A phenylalanine on a strand of the target, a DUF6968 domain-containing protein from Nocardia, lies where loops from both chains of an antibody Fv meet. All structures and outcomes here are computed predictions, plausible but unverified by measurement.

Target: MIVTSAGSARSALIGSRKFDDRNGVPVTVEVDQPVYDDANGCWRCVWRIGGLGRGIEPFDGFGLGEDSMEALMYALWGVEAVLSAPRNDPPVTRHGTTDLGLPRNSTPPLSDEYRNLFEGMLPPHE

Starting antibody: VH: EVQLVESGGGLVQPGGSLRLSCAASGFSLNIYSVNWVRQAPGKGLEWVGEIRVTTNSDTTHYAESVKGRFTISRDDSKNSLYLQMNSLKTEDTAVYYCARADTFVMVGGKMYSLMGPWGQGTTVTVSS VL: DIVMTQTPLSLSVTPGQPASISCKSSQSLQVSEWMTLLNWVLQKPGQSPQRLIYEAHRRASGVPDRFSGSGSGTDFTLKISRVEAEDVGVYYCMQNVKPLTFGQGTKLEIK

Backbone model:
């Protein structure tokens, strides 16, 4: 069972996917129904990845958007960025290939901002 | 349950060395950026340094007050982070905490990290 | 470096009364239209810091609703609507737009 972090409120699960076992554990993704965040005036879509951190705990995040579709798209884009990162060794695979069937950033990942998705602080921290 | 436990603190003389550990449980440390933060007796919180996770390789960064003397490293096999402290000074006396990044957020085509859990701290005393 | 300035540095409050703490940053902490990387942490006596507020406004899990965060850009406020004895400790604002920096801390005591 994937457990959300203290800062990520759960809503209804709307999608999931299982990827190939990695280091003896399945890699999994869950995505919740986007919800409107009145405090920030935007939509928020929570995701969770299990099995990526050697099967110890879920790794989670969320996408934000002007509407529920945009939040969902950014959530799935964030999931793809995490799963396809070159630092994952061995790489995450689906049906034996690195084609994970997830939406990808249409902008080429040529800038350090996109290449360093785990850095946390992008614009002022180069 | 997500936990960070610091250890390795103790009494050391000026000019000495210590290695602090931050052991992670309930999550894999190597996919999160982690910071070392310290607090001198009766004082506020002061950033010491970080190991920052990138898509390619990790980078380390340090406060000017410790640069050249402190080194952060990680041992993935032990799910642990280390702070090697050399040439210790009395002003390095503090409780040392490790603090992990938390969730990620994708907005506007960029990914940001939120701050997450803190460890319980380990005490370093540098005195003659 | 982003300088974080808290006021007041000390606050003595009668139980049941409100409290308010200000935090100002030398640079904007807003990284997008909807995301501000300003946090409030509480260090209770003898304990490690623990997260109260993140994203400037959002309460961490388990934090009572008497705590609220507000503000944007460079000006932020933490409010406690009715102070209780368990709220004593030192409150820090901190930013994670760049390498972490902290306000000086505000010590909250019961009068």
């Amino acid at each position: 069972m994937i457990v959300t972090s203290a800062g990520s409120a759960r809503s209804a699960l709307i999608g999931s996917r299982k990827f190939d076992d990695r280091n003896g554990v399945p890699v999994t993704v869950e995505v919740d129904q986007p919800v409107y965040d009145d405090a920030n005036g935007c939509w928020r879509c929570v995701w969770r990845i299990g099995g990526l951190g050697r099967g110890i705990e879920p790794f989670d995040g969320f996408g934000l958007g002007e509407d529920s579709m945009e939040a969902l798209m950014y959530a799935l884009w964030g999931v793809e960025a995490v799963l396809s990162a070159p630092r994952n060794d061995p790489p995450v695979t689906r049906h034996g290939t690195t084609d994970l069937g997830l939406p990808r950033n249409s902008t080429p990942p040529l800038s350090d901002e996109y290449r360093n998705l785990f850095e946390g602080m992008l614009p002022p921290h180069e | 349950e997500v936990q960070l436990v610091e250890s390795g603190g103790g009494l050391v003389q000026p000019g000495g060395s210590l290695r602090l550990s931050c052991a992670a449980s309930g999550f894999s440390l190597n996919i999160y950026s982690v910071n070392w933060v310290r607090q001198a007796p009766g004082k506020g919180l002061e950033w010491v340094g970080e190991i920052r996770v990138t898509t390619n390789s990790d980078t380390t960064h340090y406060a000017e007050s410790v640069k050249g003397r402190f080194t952060i490293s990680r041992d993935d096999s032990k799910n642990s982070l280390y702070l090697q402290m050399n040439s210790l000074k009395t002003e390095d006396t503090a409780v040392y905490y490790c603090a992990r990044a938390d969730t990620f957020v994708m907005v506007g085509g960029k990914m940001y990290s939120l701050m997450g859990p803190w460890g319980q701290g380990t005490t370093v005393t540098v005195s003659s | 470096d982003i300088v974080m300035t808290q006021t007041p540095l000390s606050l003595s409050v009668t139980p049941g009364q409100p409290a308010s703490i200000s935090c100002k940053s030398s640079q904007s902490l807003q990284v997008s239209e909807w995301m501000t990387l300003l946090n409030w942490v509480l260090q209770k006596p003898g304990q490690s810091p623990q997260r109260l507020i993140y994203e400037a406004h959002r309460r961490a899990s388990g934090v009572p609703d008497r705590f609220s965060g507000s503000g944007s850009g460079t000006d932020f406020t933490l409010k406690i609507s009715r102070v209780e004895a368990e709220d004593v400790g030192v409150y820090y604002c901190m930013q994670n737009v760049k390498p972490l920096t902290f306000g000086q801390g505000t010590k909250l005591e019961i009068k």

Numbering is sequential along each chain. Antibody residues are marked heavy or light; all others are the target's. The parent is the best design so far.

Problem: The first trial is heavy Val53Trp + heavy Val105Phe + heavy Gly108Trp + light Trp34Arg. The old residues touch, respectively, Arg87 and Phe118; Phe62 and Leu64; Tyr74, faintly; and Cys42 and Leu64 through Glu66. Is this variant expected to bind less well than the parent?

Solution: No, comparable binding is predicted. Heavy Trp53 reaches Val82 and light Arg34 hydrogen-bonds to Gly41's backbone, but the pose shifts and heavy Met106 loses its backbone bonds. Gains may offset losses.

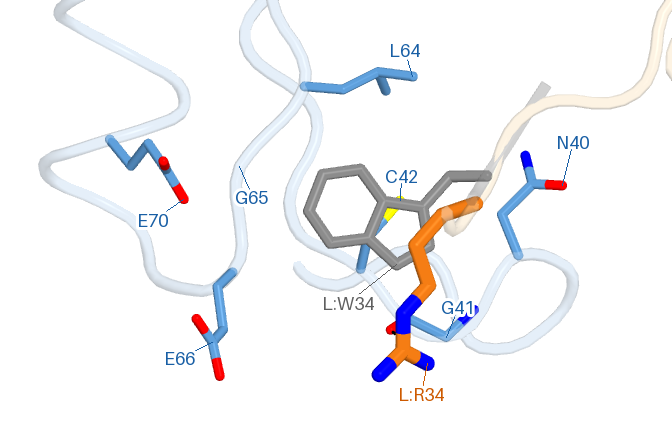
Light Trp34Arg (old side chain gray, new orange) beside target Gly41, Cys42 and Glu66 (blue). Only one of the repeated predictions is pictured each time, with dashes for its possible hydrogen bonds; the text follows the consensus of the predictions, so the two can differ.

Problem: Heavy Thr55 bonds to Arg87's backbone, and heavy Thr103 grazes Asp60 through Phe62. Would heavy Thr55Val + heavy Thr103Pro improve our hit?

Solution: No, a large setback is predicted, with no reliable placement. Proline may distort the loop where it pairs with the target's strand.

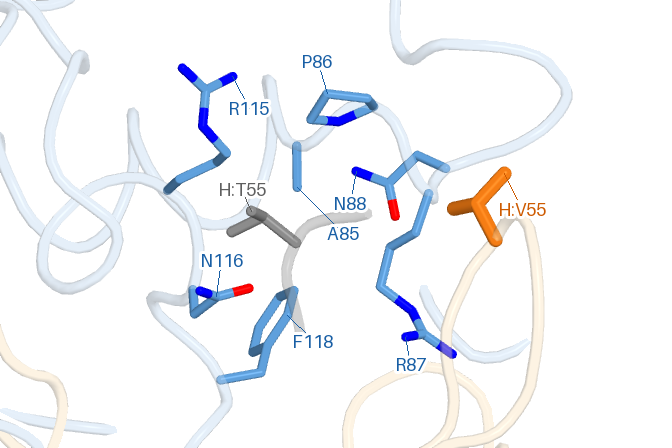
Heavy Thr55Val, overlaid on the parent's pose, near target Arg87 and Asn116.

Problem: Light Arg58 forms a salt bridge with Asp37, while heavy Thr103 only skims the strand. Will heavy Thr103Gln + light Arg58Lys let the antibody engage more strongly in the model?

Solution: No, it is predicted to engage about as strongly. The glutamine hydrogen-bonds to Asp60 and rests against Phe62, and the lysine keeps the bridge. The added contacts bring no evident benefit.

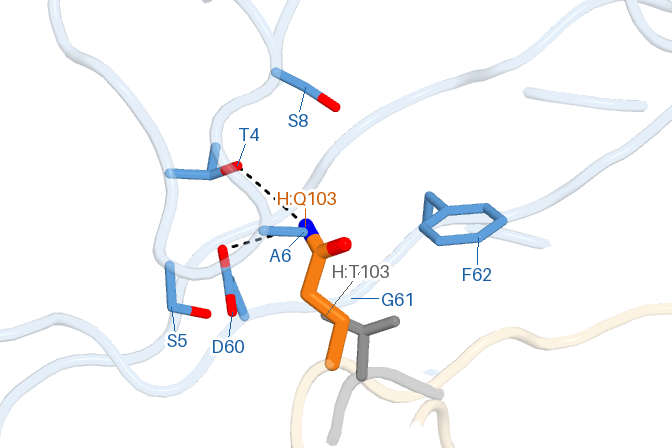
Heavy Thr103Gln near target Ala6, Asp60 and Phe62.

Problem: Heavy Lys110 brushes Glu113, heavy Leu114 leans on Phe62, and light Pro99 has no stable partner. Is weaker binding expected from heavy Lys110Gly + heavy Leu114His + light Pro99His?

Solution: Yes, weaker binding is predicted, and the placement is uncertain. Polar histidine may cover Phe62 less well than leucine, though any of the three could be responsible.

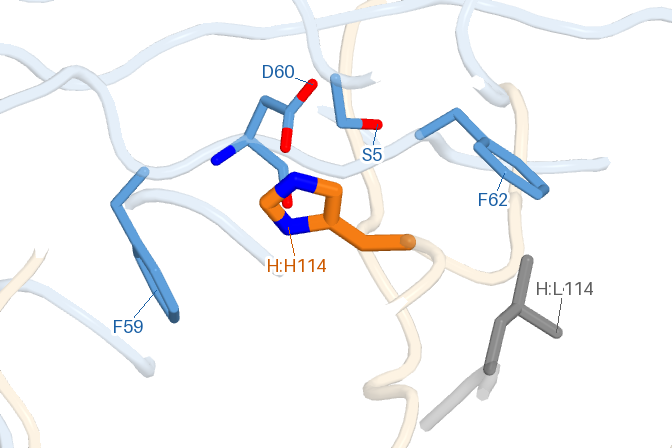
Heavy Leu114His, overlaid on the parent's pose, near target Phe59 and Phe62.

Problem: Consider heavy Phe27Leu + heavy Ser28Glu + heavy Val105Asp + light Met35Ile. The phenylalanine makes no lasting contact, the serine meets Gly53, and the valine and methionine both touch Phe62. Would this swap improve our hit?

Solution: No, a setback is predicted, without a dependable structure. One plausible cost is burying aspartate's charge against hydrophobic Phe62 and Leu64.

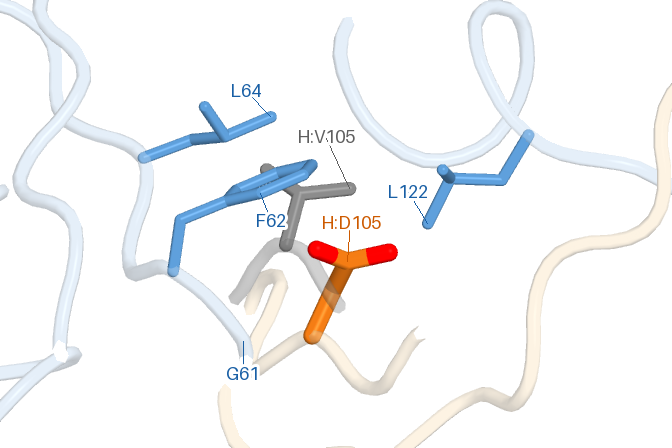
Heavy Val105Asp near target Phe62 and Leu64.

Problem: Heavy Met106 makes backbone bonds with Phe62 and Leu64 and lies against helical Tyr74, Trp77 and Gly78. Will heavy Met106Phe strengthen the modelled engagement?

Solution: No, predicted strength is about the same. The ring keeps the helix contacts and adds Leu117, but the pose shifts and the Leu64 bond goes, perhaps an even trade.

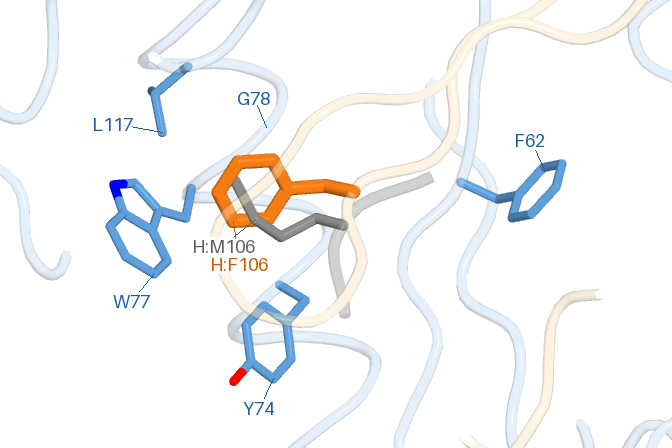
Heavy Met106Phe near target Tyr74, Trp77 and Leu117.

Problem: Heavy Thr55 touches Arg87 and Asn116, heavy Thr103 skims the strand, and light Trp34 covers Cys42 and Leu64 through Glu66. Would weaker binding be expected from heavy Thr55Pro + heavy Thr103Gln + light Trp34Phe?

Solution: No, better binding is predicted, and this becomes the parent. In a shifted pose, the proline meets Tyr114 and Phe118, the glutamine meets Asp60 and Phe62, and heavy Phe104 gains Trp47. Broader aromatic packing may explain it; no single mutation can take credit.

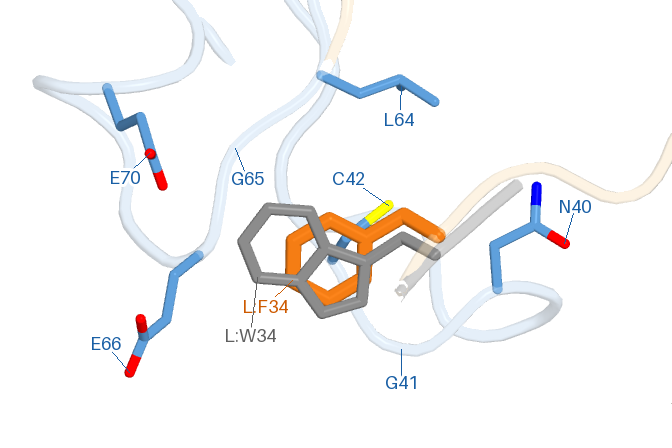
Light Trp34Phe near target Cys42, Gly65 and Glu66.

Problem: Take heavy Arg100Tyr + heavy Gln103Asn + heavy Phe104His + heavy Tyr112Gln. The arginine currently lacks a stable contact; the glutamine touches Asp60 and Phe62, the phenylalanine Trp47 and Phe59, and the tyrosine Gly120. Would this improve on the parent?

Solution: No, a large setback is predicted, with no trustworthy pose. A smaller, polar histidine may suit Trp47 and Phe59 poorly, though this trial cannot isolate it.

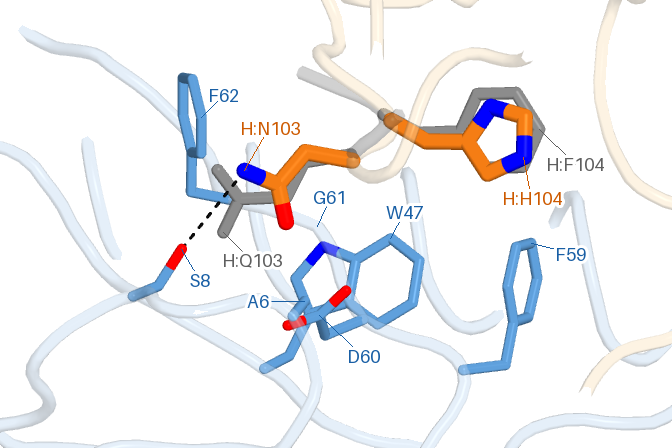
Heavy Phe104His + heavy Gln103Asn near target Trp47, Phe59 and Asp60.

Problem: Heavy Ile31, in CDR-H1, rests on Phe59. Will heavy Ile31Leu let the antibody engage more strongly in the model?

Solution: Yes, it is predicted to engage more strongly, and the mutation is kept. Leucine retains Phe59 and adds Leu52. Branching farther from the backbone probably lets it span both hydrophobic residues.

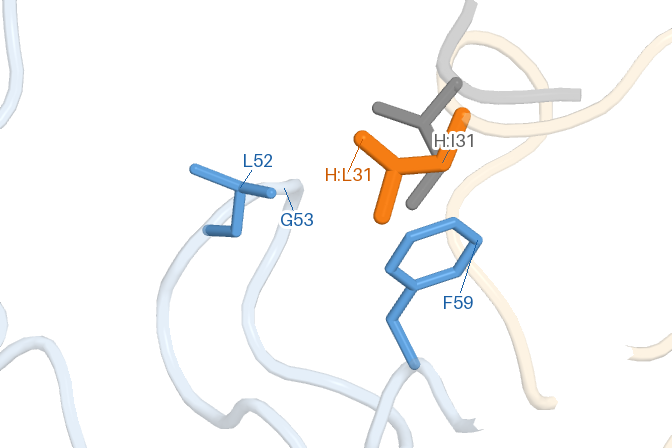
Heavy Ile31Leu near target Leu52 and Phe59.

Problem: Heavy Asp58 pairs with Arg87, light Glu55 bonds with Arg44 and Asn40, and light Pro99 grazes Pro124. Is heavy Asp58Gly + light Glu55Tyr + light Pro99Val expected to bind less well than the parent?

Solution: Yes, much weaker binding is predicted, and the model settles on no placement. Removing two salt bridges together is a likely cause.

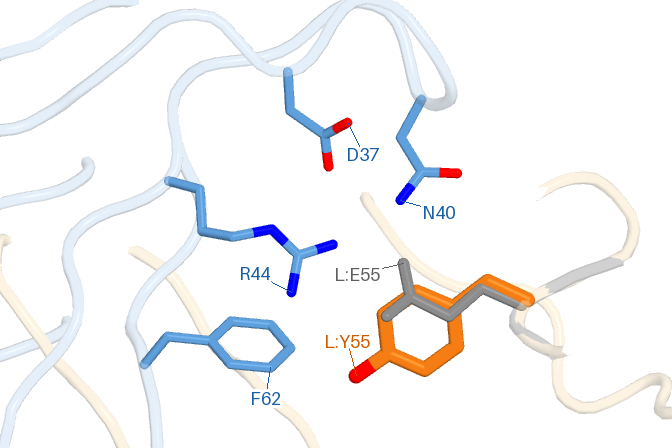
Light Glu55Tyr, overlaid on the parent's pose, near target Asp37, Asn40 and Arg44.

Problem: Heavy Gly26 brushes Ile56 and Glu57, and heavy Asp58 still pairs with Arg87. Would heavy Gly26Lys + heavy Asp58Glu improve our hit?

Solution: Yes, an improvement is predicted, and both carry forward. The glutamate preserves the bridge, while the lysine only grazes Glu57. Other Arg87 contacts give way to packing against Met121, so the longer acid may let the loop resettle.

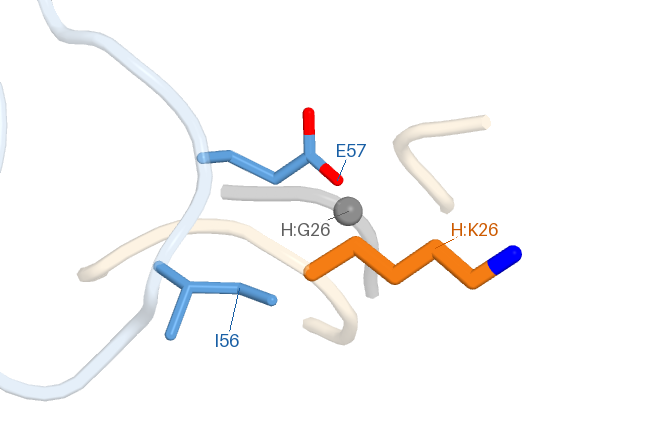
Heavy Gly26Lys near target Ile56 and Glu57.

Problem: Light Ala56, in CDR-L2, has no lasting target contact. Will light Ala56Val strengthen the predicted engagement?

Solution: No, modelled strength is about the same, so the parent stays. Valine finds no stable partner either, which probably explains it.

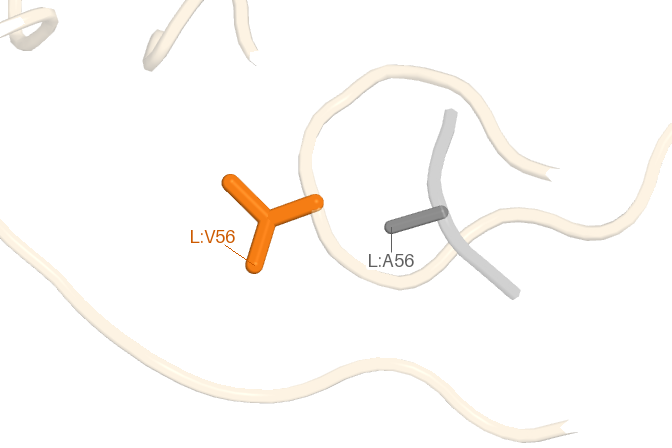
Light Ala56Val, with no target residue close enough to draw.

Problem: Consider heavy Asn56Tyr + heavy Ala101Glu + light Glu33Lys + light Arg58Lys. The asparagine touches Pro86 and Phe118, the arginine pairs with Asp37, and the others lack stable contacts. Would weaker binding be expected?

Solution: No, better binding is predicted, and all four are kept. Light Lys33 gains a salt bridge to Glu66, light Lys58 retains Asp37, and heavy Tyr56 retains Pro86. The charge reversal is a plausible contributor, though untested alone.

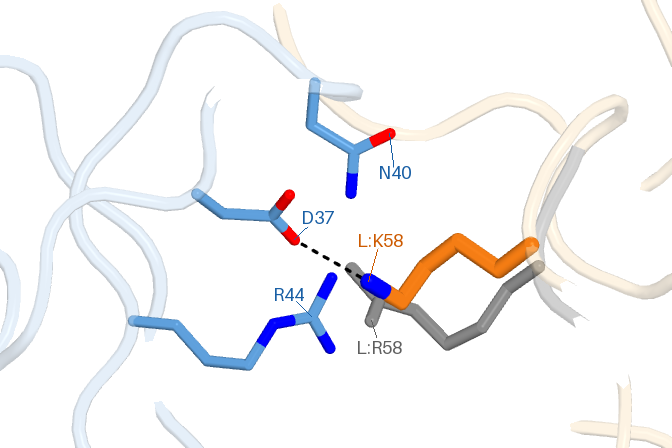
Light Arg58Lys near target Asp37, Asn40 and Arg44.

Problem: Heavy Asp102 sits near like-charged Asp60, light Ala56 lacks a partner, and light His57 brushes Ala39 and Asn40. Would heavy Asp102Thr + light Ala56Val + light His57Ser improve our hit?

Solution: Yes, an improvement is predicted, and all three stay. The threonine only grazes Asp60, and the serine Ala39. Relief of repulsion may matter most; the valine made little difference alone.

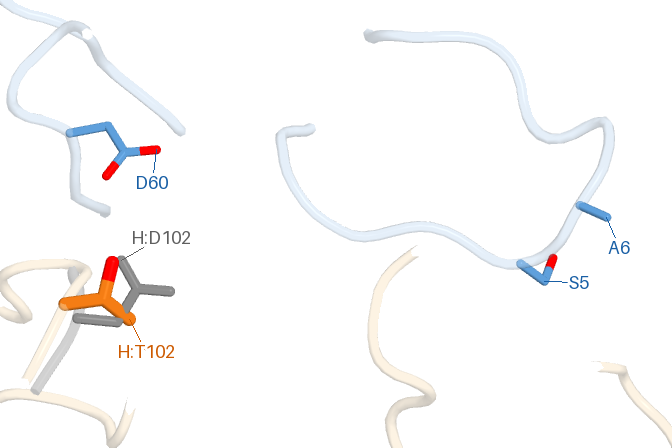
Heavy Asp102Thr near target Ser5, Ala6 and Asp60.

That variant is the overall best, predicted to bind far better than the start: VH: EVQLVESGGGLVQPGGSLRLSCAASKFSLNLYSVNWVRQAPGKGLEWVGEIRVTPYSETTHYAESVKGRFTISRDDSKNSLYLQMNSLKTEDTAVYYCARETQFVMVGGKMYSLMGPWGQGTTVTVSS VL: DIVMTQTPLSLSVTPGQPASISCKSSQSLQVSKFMTLLNWVLQKPGQSPQRLIYEVSKRASGVPDRFSGSGSGTDFTLKISRVEAEDVGVYYCMQNVKPLTFGQGTKLEIK

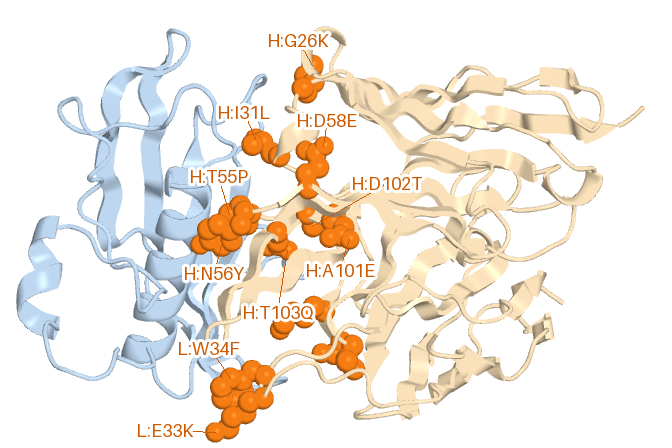
The final complex, with the target pale blue, the antibody pale orange and mutated side chains as orange spheres.

What does this target want? The predictions favor a CDR-H3 that pairs its backbone with Asp60, Phe62 and Leu64 and carries hydrophobic side chains: heavy Phe104 against Trp47 and Phe59, and methionine or phenylalanine at heavy 106 against the helix. Heavy Val105, heavy Leu114 and light Met35 surround Phe62, while heavy Leu31 spans Leu52 and Phe59.

Around that core, they favor complementary charges: acids at heavy 58 and light 55 for Arg87 and Arg44, bases at light 33 and light 58 for Glu66 and Asp37, and a neutral heavy 102 beside Asp60. Judging from combined mutations only, they disfavor proline at heavy 103, polar or charged replacements in the hydrophobic core, and removal of those two acids.